Editing an antibody Fv against a Marivirga DUF4377 protein

The target is a DUF4377 domain-containing protein from Marivirga, possibly a single domain of it: MKYYLIILLFTSIFVSCNENPDEELDSEIIKVELSGTEKYSFTLRKAIPVEGGFEIREQAKNFQISNVQFGKFTYQAKEGFKGDEIIEIVEVGSIGDDNFTDYYKWVFKIKVK

The starting Fv, with its heavy and light chains each numbered sequentially: VH: QVQLQQSGADLVRPGASVKLSCTASGFTFKFYHLHWVKQRPEQGLEWIGRIAMNDGETKYAPKFQDKATLTADTSSNTAYLQLSSLTSEDTAVYYCGRFLTGPSWGQGTTLTVSS VL: DIVMTQSQKLMSTSVGDRVSITCKASQIVNDYVAWYQQKPGQSPKPLIYLASKRHTGVPDRFTGSGSGTDFTLTINNVQSDDLADYFCLQYYSEPLTFGAGTKLELK

In silico complex, binder last:
């Protein structure tokens, strides 16, 4: 009796866990609170050391600094700005076949007080 | 067709500096890197470093951090390897390359350091 | 630094033979290994990337295999044109590092 229940549970779990392989790019959301023109920096992790880099896919609207240089994202708001900003950054790279794909996404949700 | 053309052979004295060049053509990709490699018969192939052509970011092997300086001129698609305080151990063939995609290596530049 | 060890410095072979050249990484490099062929006075020629994928124009008698730390370049039906130096490269982490090479010569 118990043995049959265990087998059915494993079979059902295994079948029901078949997920859609087309899901979104691996990502993380980073929430940041900054005061005034406080500068924020974040070192982006490279997945592999091959050709590629980082690309801002959605840019802040109110900034004096918002860029990626040398694998580091830096943000600084305009003087007097208060509100919310969203920056999306993606790692793009090739494994040696001249096909460049997205590997990872960061979503920075920045609140400027 | 993608090509890497390196500067010609050079003969220099110990203590001097030299600047080797590598010009890329046929590349259209925004984020490509150019790598530099030193080859000596007894020491094999040694990775010196690489430069990202879009923003000038460099990475160096620890052995070469005080010997080599990588720069680039993006308007001419040219990367440069500067070697300083030359000694006989710097006598080698130097390759530039785009290792993982397309044509991989330039033709090499022979550097001879001799008194 | 990740050390790439090619334990055979020299291998003697005959035309038509099958040879296997090995490369061992001192730590896990997943599949980020490339293989190169070099003849005297020439630039290295790419053969294999991502451990097992052939570059354009490389004959299918060249086969790369392995993952993690143990990698092999296999040459089936060796031709006289295949007599050269062969070396591996790991590109999993910087600094990039090469094996010392394996010379393939005619017996």
């Amino acid at each position: 009796m118990k043995y049959y229940l265990i087998i059915l549970l494993f079979t059902s779990i295994f079948v029901s866990c078949n997920e859609n392989p087309d899901e979104e790019l691996d990502s993380e959301i980073i929430k940041v609170e900054l005061s005034g023109t406080e500068k924020y920096s974040f070192t982006l992790r490279k997945a592999i050391p091959v050709e590629g880099g980082f690309e801002i896919r959605e840019q802040a609207k109110n900034f004096q600094i918002s860029n990626v240089q040398f694998g580091k994202f830096t943000y600084q708001a305009k003087e007097g700005f208060k509100g919310d900003e969203i920056i999306e950054i993606v790692e793009v790279g090739s494994i040696g076949d001249d096909n460049f794909t997205d590997y990872y996404k960061w979503v920075f949700k920045i609140k400027v007080k | 067709q993608v090509q890497l053309q390196q500067s010609g052979a050079d003969l220099v004295r110990p203590g001097a500096s030299v600047k080797l060049s590598c010009t890329a053509s046929g590349f259209t990709f925004k984020f490509y890197h150019l790598h530099w490699v030193k080859q000596r018969p007894e020491q094999g192939l040694e990775w010196i470093g690489r430069i990202a052509m879009n923003d000038g970011e460099t990475k160096y092997a620890p052995k070469f951090q005080d010997k080599a300086t990588l720069t680039a001129d993006t308007s001419s698609n040219t990367a440069y390897l500067q070697l300083s305080s030359l000694t006989s151990e710097d006598t080698a063939v130097y390759y530039c390359g785009r290792f993982l995609t397309g044509p991989s290596w330039g033709q090499g530049t022979t550097l001879t350091v001799s008194s | 630094d990740i050390v790439m060890t090619q334990s055979q410095k020299l291998m003697s072979t005959s035309v038509g033979d099958r040879v296997s050249i090995t490369c061992k990484a001192s730590q896990i490099v997943n599949d980020y290994v490339a293989w190169y062929q070099q003849k005297p006075g020439q630039s290295p020629k790419p053969l294999i990337y991502l451990a097992s994928k052939r570059h354009t124009g490389v004959p299918d008698r060249f086969t790369g295999s392995g993952s993690g730390t143990d990698f092999t370049l296999t040459i089936n039906n060796v031709q006289s044109d295949d007599l050269a130096d062969y070396f591996c490269l790991q590109y999993y982490s910087e600094p990039l590092t090469f094996g010392a090479g394996t010379k393939l010569e005619l017996k």

All structures and binding effects described here are computed, not measured.

The first candidate carries heavy p.Phe31Ser, in CDR-H1, where the phenylalanine ring lies against target Gly52, Gly53 and Glu55. It comes out behind the starting design in the prediction, so that design remains the baseline. The model cannot place the edited Fv reliably. Glycines have no side chain and leave a flat stretch of backbone exposed, which a broad ring probably covers far better than a small, polar serine.

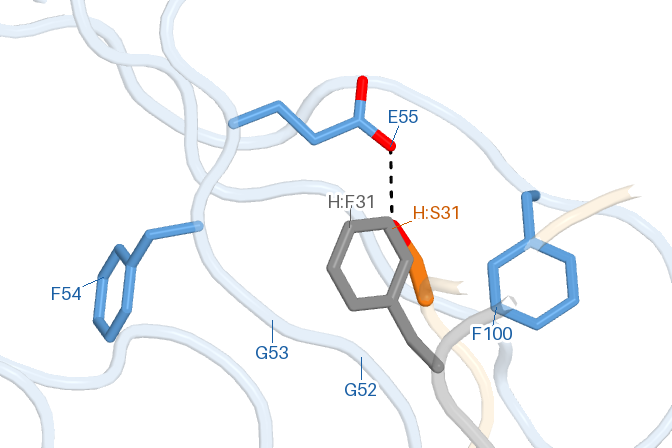
Heavy p.Phe31Ser near target Gly52, Gly53 and Glu55, with the old side chain gray, the new one orange and target residues blue. In every panel, a dashed line is a polar contact in that particular model; some don't hold up in repeat predictions, and the text doesn't count them.

The second candidate combines heavy p.Phe31Leu, heavy p.Leu100Gly and light p.Tyr49Phe. Besides the ring over the glycine pair, these alter a CDR-H3 leucine resting on target Val50 and a framework tyrosine against target Gly96 and Asp97. The candidate scores below the baseline and yields no dependable structure. It gives up an aromatic face, a hydrophobic side chain and a hydroxyl at once, and any of these losses could matter.

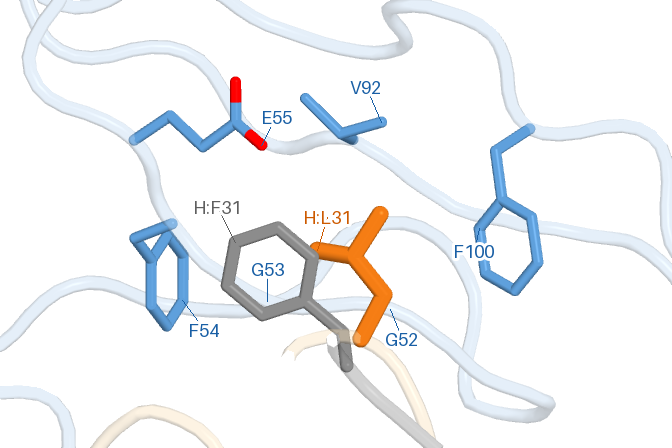
Heavy p.Phe31Leu beside target Gly52, Gly53, Val92 and Phe100.

Next comes heavy p.His33Lys. This CDR-H1 histidine leans on target Glu51, hydrogen-bonds to it through its own backbone, and also bonds to the backbone of target Gly52. The edit is predicted to destabilize the complex, and the binding arrangement becomes uncertain. Although a positive charge might seem to suit a nearby glutamate, a long, flexible lysine probably cannot reproduce the packing and hydrogen-bond geometry of the compact ring.

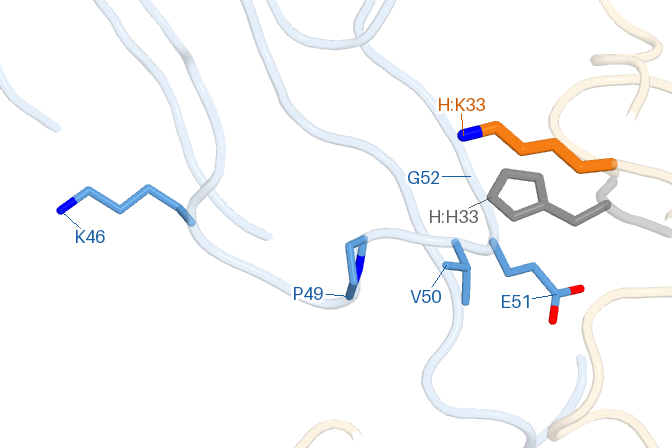
Heavy p.His33Lys near target Val50, Glu51 and Gly52.

Light p.Glu94Arg reverses the charge of a CDR-L3 residue with no consistent target contact. The candidate ranks level with the baseline and is not kept. The arginine only grazes target Pro49. Heavy His33 adds a hydrogen bond to the backbone of target Val50 and heavy Leu100 meets target Gly96, while heavy Arg98 stops packing against target Glu51. Charge seems to matter little at this edge of the interface.

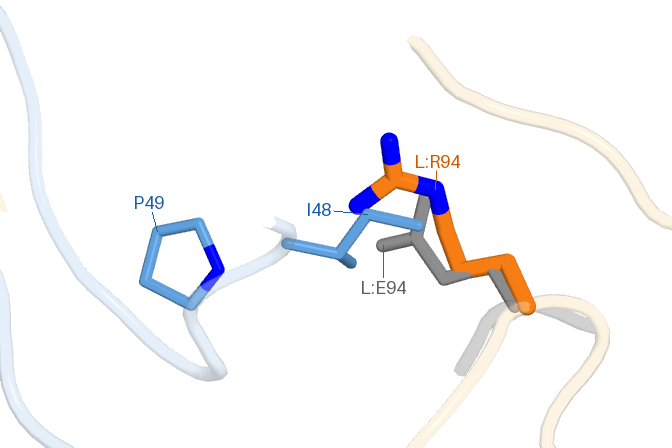
Light p.Glu94Arg near target Ile48 and Pro49, with the old binder superimposed on the new pose.

In CDR-H2, heavy p.Asp55Glu lengthens an acidic side chain that just brushes target Phe70. The prediction is essentially unchanged, and the baseline stands. The glutamate does pack against target Phe70 and hydrogen-bond to its backbone. The cost of ordering a more flexible side chain may cancel that gain.

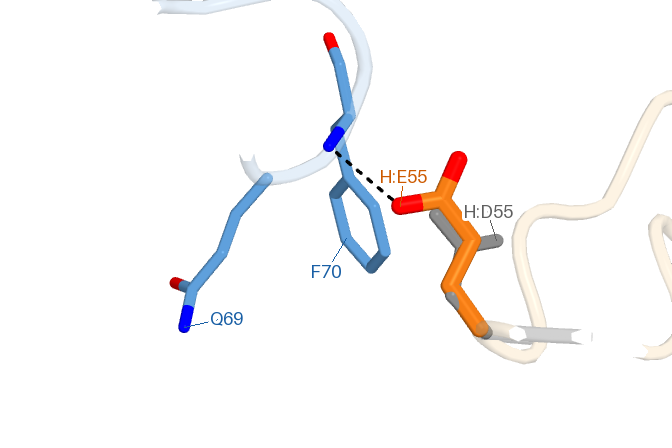
Heavy p.Asp55Glu beside target Gln69 and Phe70.

The sixth candidate joins heavy p.Phe29Leu, p.Gly56Pro and p.Leu100Asn. In the baseline, heavy Phe29 packs against target Phe100, heavy Gly56 skims target Phe70, and heavy Leu100 covers target Val50. The combination ranks worse, with no trustworthy model of the complex. Losing an aromatic pairing, stiffening CDR-H2 with proline and setting a polar amide against valine are all plausible causes that this candidate cannot separate.

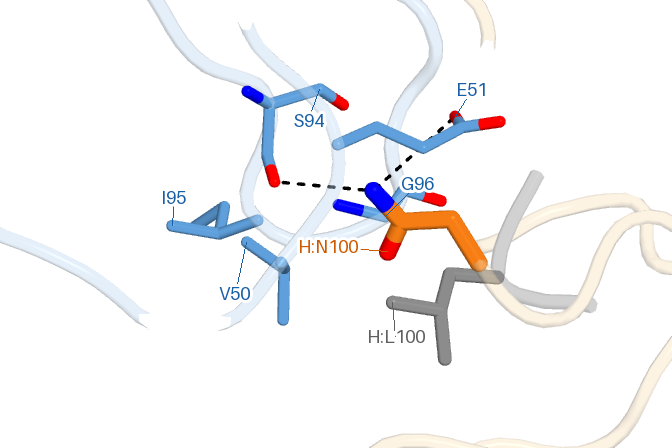
Heavy p.Leu100Asn near target Val50, Glu51, Ile95 and Gly96.

Light p.Ser93Tyr puts a large ring at a CDR-L3 position that makes no regular contact with the target. It scores about the same as the baseline and is set aside. Heavy Leu100 picks up target Gly96, but the tyrosine itself finds no lasting partner, which likely explains why its bulk achieves so little.

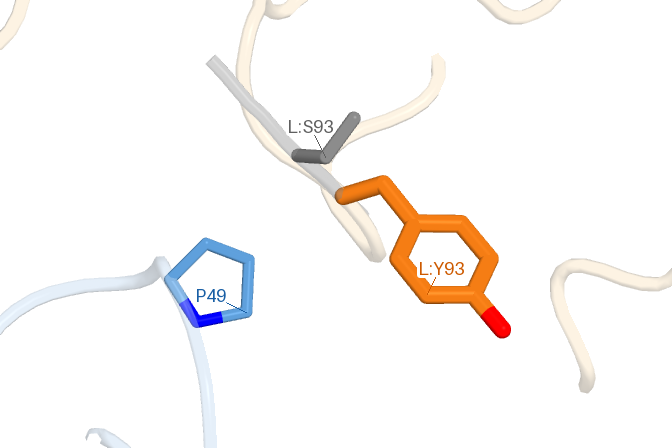
Light p.Ser93Tyr with target Pro49.

Heavy p.Gly102Thr adds a side chain in CDR-H3 where the glycine has no stable contact. This candidate comes out even in the prediction and is not adopted. The threonine lightly touches target Asp98, heavy Leu100 packs against target Glu51, and light Tyr32 reaches target Ile95. Meanwhile heavy Arg98 loses its packing on target Glu51 and its salt bridge to target Asp98, so gains and losses may balance.

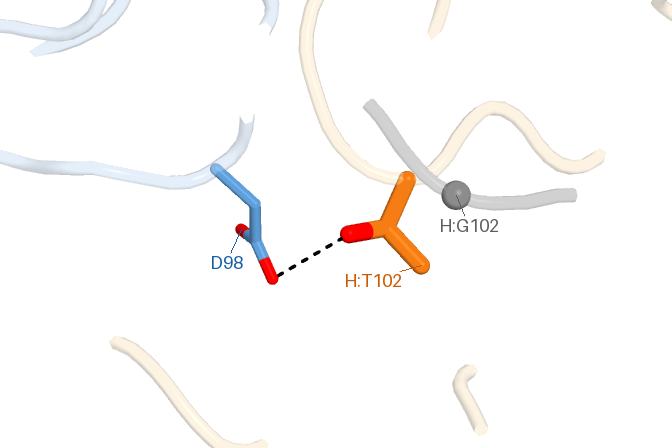
Heavy p.Gly102Thr beside target Asp98.

The ninth candidate contains heavy p.Thr101Arg, heavy p.Gly102Lys and light p.Tyr92Phe. Heavy Thr101 hydrogen-bonds to target Glu51 and sits against target Gly96 and Asp98, heavy Gly102 is out of regular contact, and light Tyr92 grazes target Pro49. The candidate scores below the baseline, and its placement is unresolved. This part of the target is acidic, but long basic side chains may crowd a space that suits threonine. The light-chain edit could also contribute.

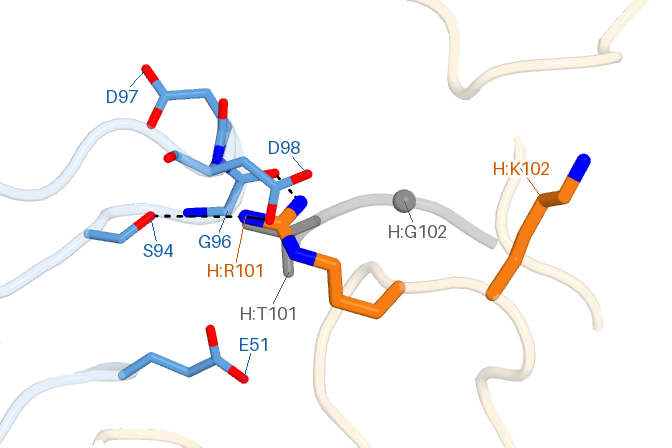
Heavy p.Thr101Arg and p.Gly102Lys near target Glu51, Gly96, Asp97 and Asp98.

Heavy p.Asn54Gln extends by one methylene a CDR-H2 amide that has no steady hold on the target. The edit is predicted to stabilize the complex greatly, and this candidate becomes the baseline. The glutamine hydrogen-bonds to the backbone of target Phe54, in a strand that asparagine is apparently too short to reach. Heavy Asp55 also bonds to the backbone of target Phe70, and heavy Leu100 replaces heavy Thr101 against target Gly96. The extra reach probably anchors CDR-H2 and helps its neighbors settle.

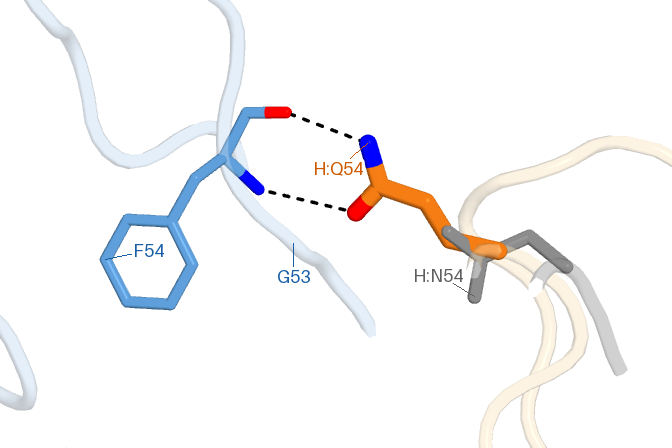
Heavy p.Asn54Gln beside target Gly53 and Phe54.

On this baseline, the next candidate makes heavy p.Phe31Ile, p.Tyr32Asn and p.Glu57Met. Heavy Phe31 now covers target Gly52, Gly53, Val92 and Phe100 and forms a backbone-to-backbone hydrogen bond with target Gly52. Heavy Tyr32 lies against target Glu51 and Phe100, and heavy Glu57 against target Phe70. The candidate falls far behind in the prediction and cannot be positioned with confidence. Removing adjacent rings plausibly strips the CDR-H1 contact surface, in keeping with the serine result at heavy position 31, though no edit is isolated here.

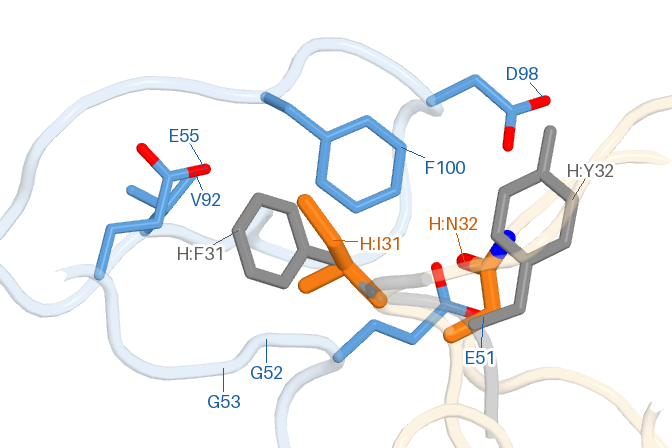
Heavy p.Phe31Ile and p.Tyr32Asn near target Glu51, Gly52, Gly53, Val92 and Phe100.

Heavy p.Phe99Leu shrinks a CDR-H3 residue that does not consistently touch the target. It ranks worse than the baseline and is dropped. The leucine makes no steady contact either, so the interface offers no explanation. The ring may support the shape of the loop from within the Fv.

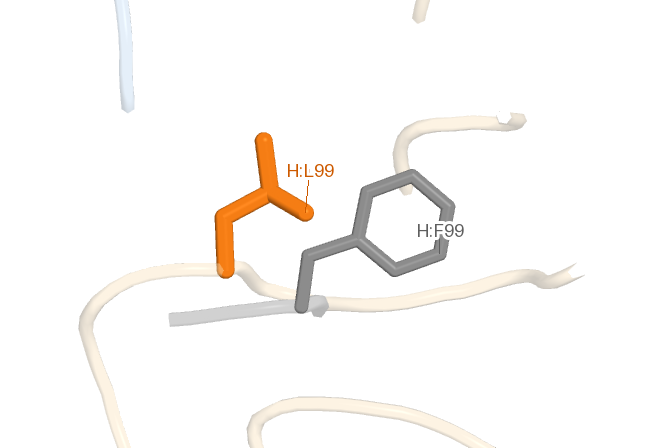
Heavy p.Phe99Leu, with no target residue near enough to be drawn.

Another candidate groups heavy p.Asp55Ser, heavy p.Glu57Asp and light p.Tyr32Phe. Both heavy-chain residues pack against target Phe70, with heavy Asp55 also bonding to its backbone, while light Tyr32 has no regular partner. The candidate scores far below the baseline, and no reliable pose emerges. Shortening both CDR-H2 side chains may release target Phe70, although the lost light-chain hydroxyl cannot be ruled out.

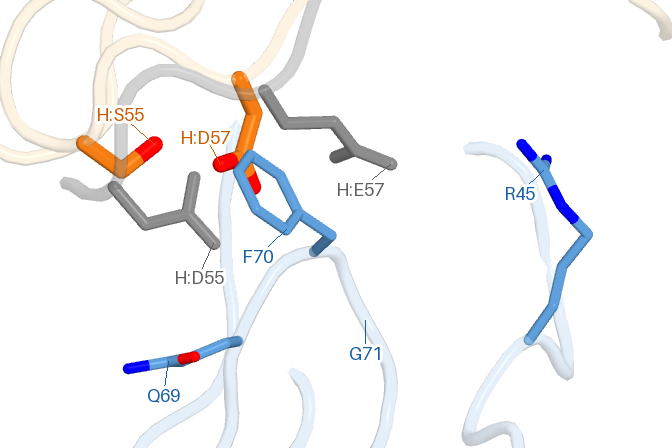
Heavy p.Glu57Asp and p.Asp55Ser near target Gln69, Phe70 and Gly71.

Heavy p.Met53Phe, heavy p.Gly56Leu and light p.Leu96Trp enlarge residues in CDR-H2 and CDR-L3. Of the old residues, only heavy Gly56 touches the target, faintly, at Phe70. This candidate comes out ahead in the prediction and becomes the baseline, with all three edits joining heavy Gln54. Heavy Phe53 stays out of steady contact, heavy Leu56 only brushes target Phe70, and light Trp96 grazes target Val50. Heavy Thr101 regains its hydrogen bond to target Glu51, while heavy Leu100 leaves target Gly96. These small shifts hardly explain the gain. The larger side chains may brace the loops, but none can be credited alone.

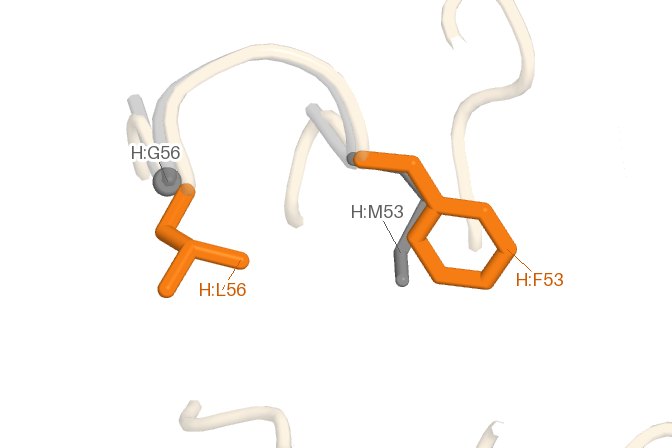
Heavy p.Gly56Leu and p.Met53Phe, with no target residue close enough to appear.

Heavy p.Phe31Trp, heavy p.Tyr32Phe and light p.Tyr49Trp exchange rings for other rings. Heavy Phe31 spans target Gly52, Gly53, Glu55, Val92 and Phe100, heavy Tyr32 meets target Phe100, and light Tyr49 lies on target Gly96 and Asp97. The candidate ranks alongside the baseline, which is retained. The new rings keep these contacts, with heavy Trp31 adding target Phe54 and light Trp49 adding target Ile95. However, light Leu50 loses target Ile95, and heavy Thr101 loses its bond to target Glu51. These sites seem to tolerate other aromatics without net benefit.

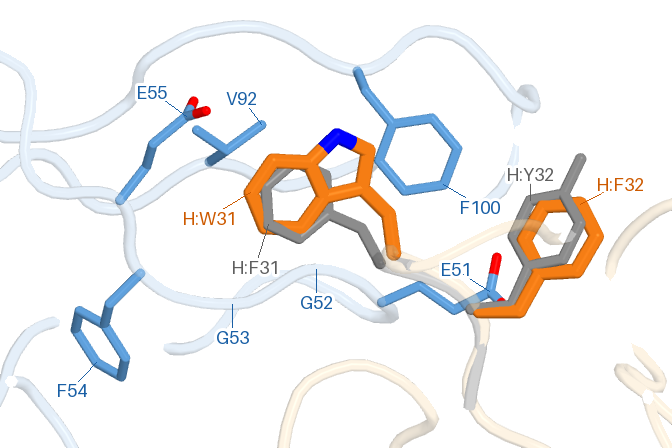
Heavy p.Phe31Trp and p.Tyr32Phe near target Gly52, Gly53, Phe54, Val92 and Phe100.

The best design carries heavy p.Met53Phe, p.Asn54Gln and p.Gly56Leu with light p.Leu96Trp. It ranks far better than the start in the prediction, with moderate confidence in the modelled interface.

Its sequence is: VH: QVQLQQSGADLVRPGASVKLSCTASGFTFKFYHLHWVKQRPEQGLEWIGRIAFQDLETKYAPKFQDKATLTADTSSNTAYLQLSSLTSEDTAVYYCGRFLTGPSWGQGTTLTVSS VL: DIVMTQSQKLMSTSVGDRVSITCKASQIVNDYVAWYQQKPGQSPKPLIYLASKRHTGVPDRFTGSGSGTDFTLTINNVQSDDLADYFCLQYYSEPWTFGAGTKLELK

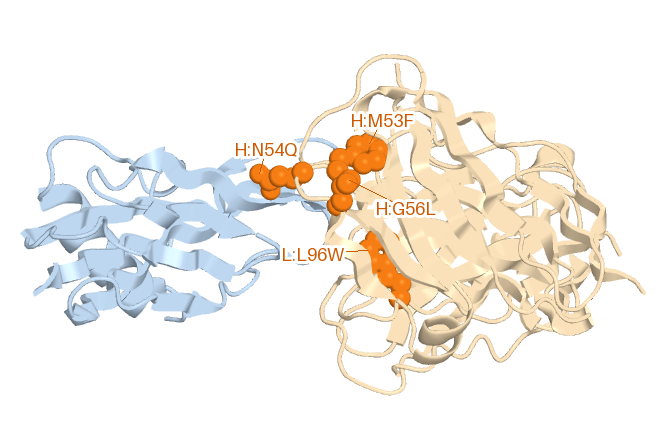
The final complex, with the target pale blue, the binder pale orange and side chains that differ from the start as orange spheres.

Against this target, the predictions favor an aromatic ring at heavy 31 over target Gly52 and Gly53, with rings at heavy 29 and 32 against target Phe100. They favor histidine at heavy 33 beside target Glu51 and, most clearly, glutamine at heavy 54 to reach the backbone of target Phe54. Heavy 55 and 57 appear to need enough length to hold target Phe70. The favored design also keeps heavy Lys30 paired with target Glu55, heavy Arg98 with target Glu51 and Asp98, and heavy Thr101 bonded to target Glu51. Heavy Leu100 and light Tyr91 cover target Val50, while light Tyr49 and Leu50 cover the target's Ile95 to Asp97 loop. Added bulk at heavy 53, heavy 56 and light 96 is supported only as a set.

The predictions disfavor serine at heavy 31, lysine at heavy 33 and leucine at heavy 99. Combinations that remove CDR-H1 rings, shorten the side chains on target Phe70, replace heavy Leu100 with a small or polar residue, or put long basic residues at heavy 101 and 102 also rank worse.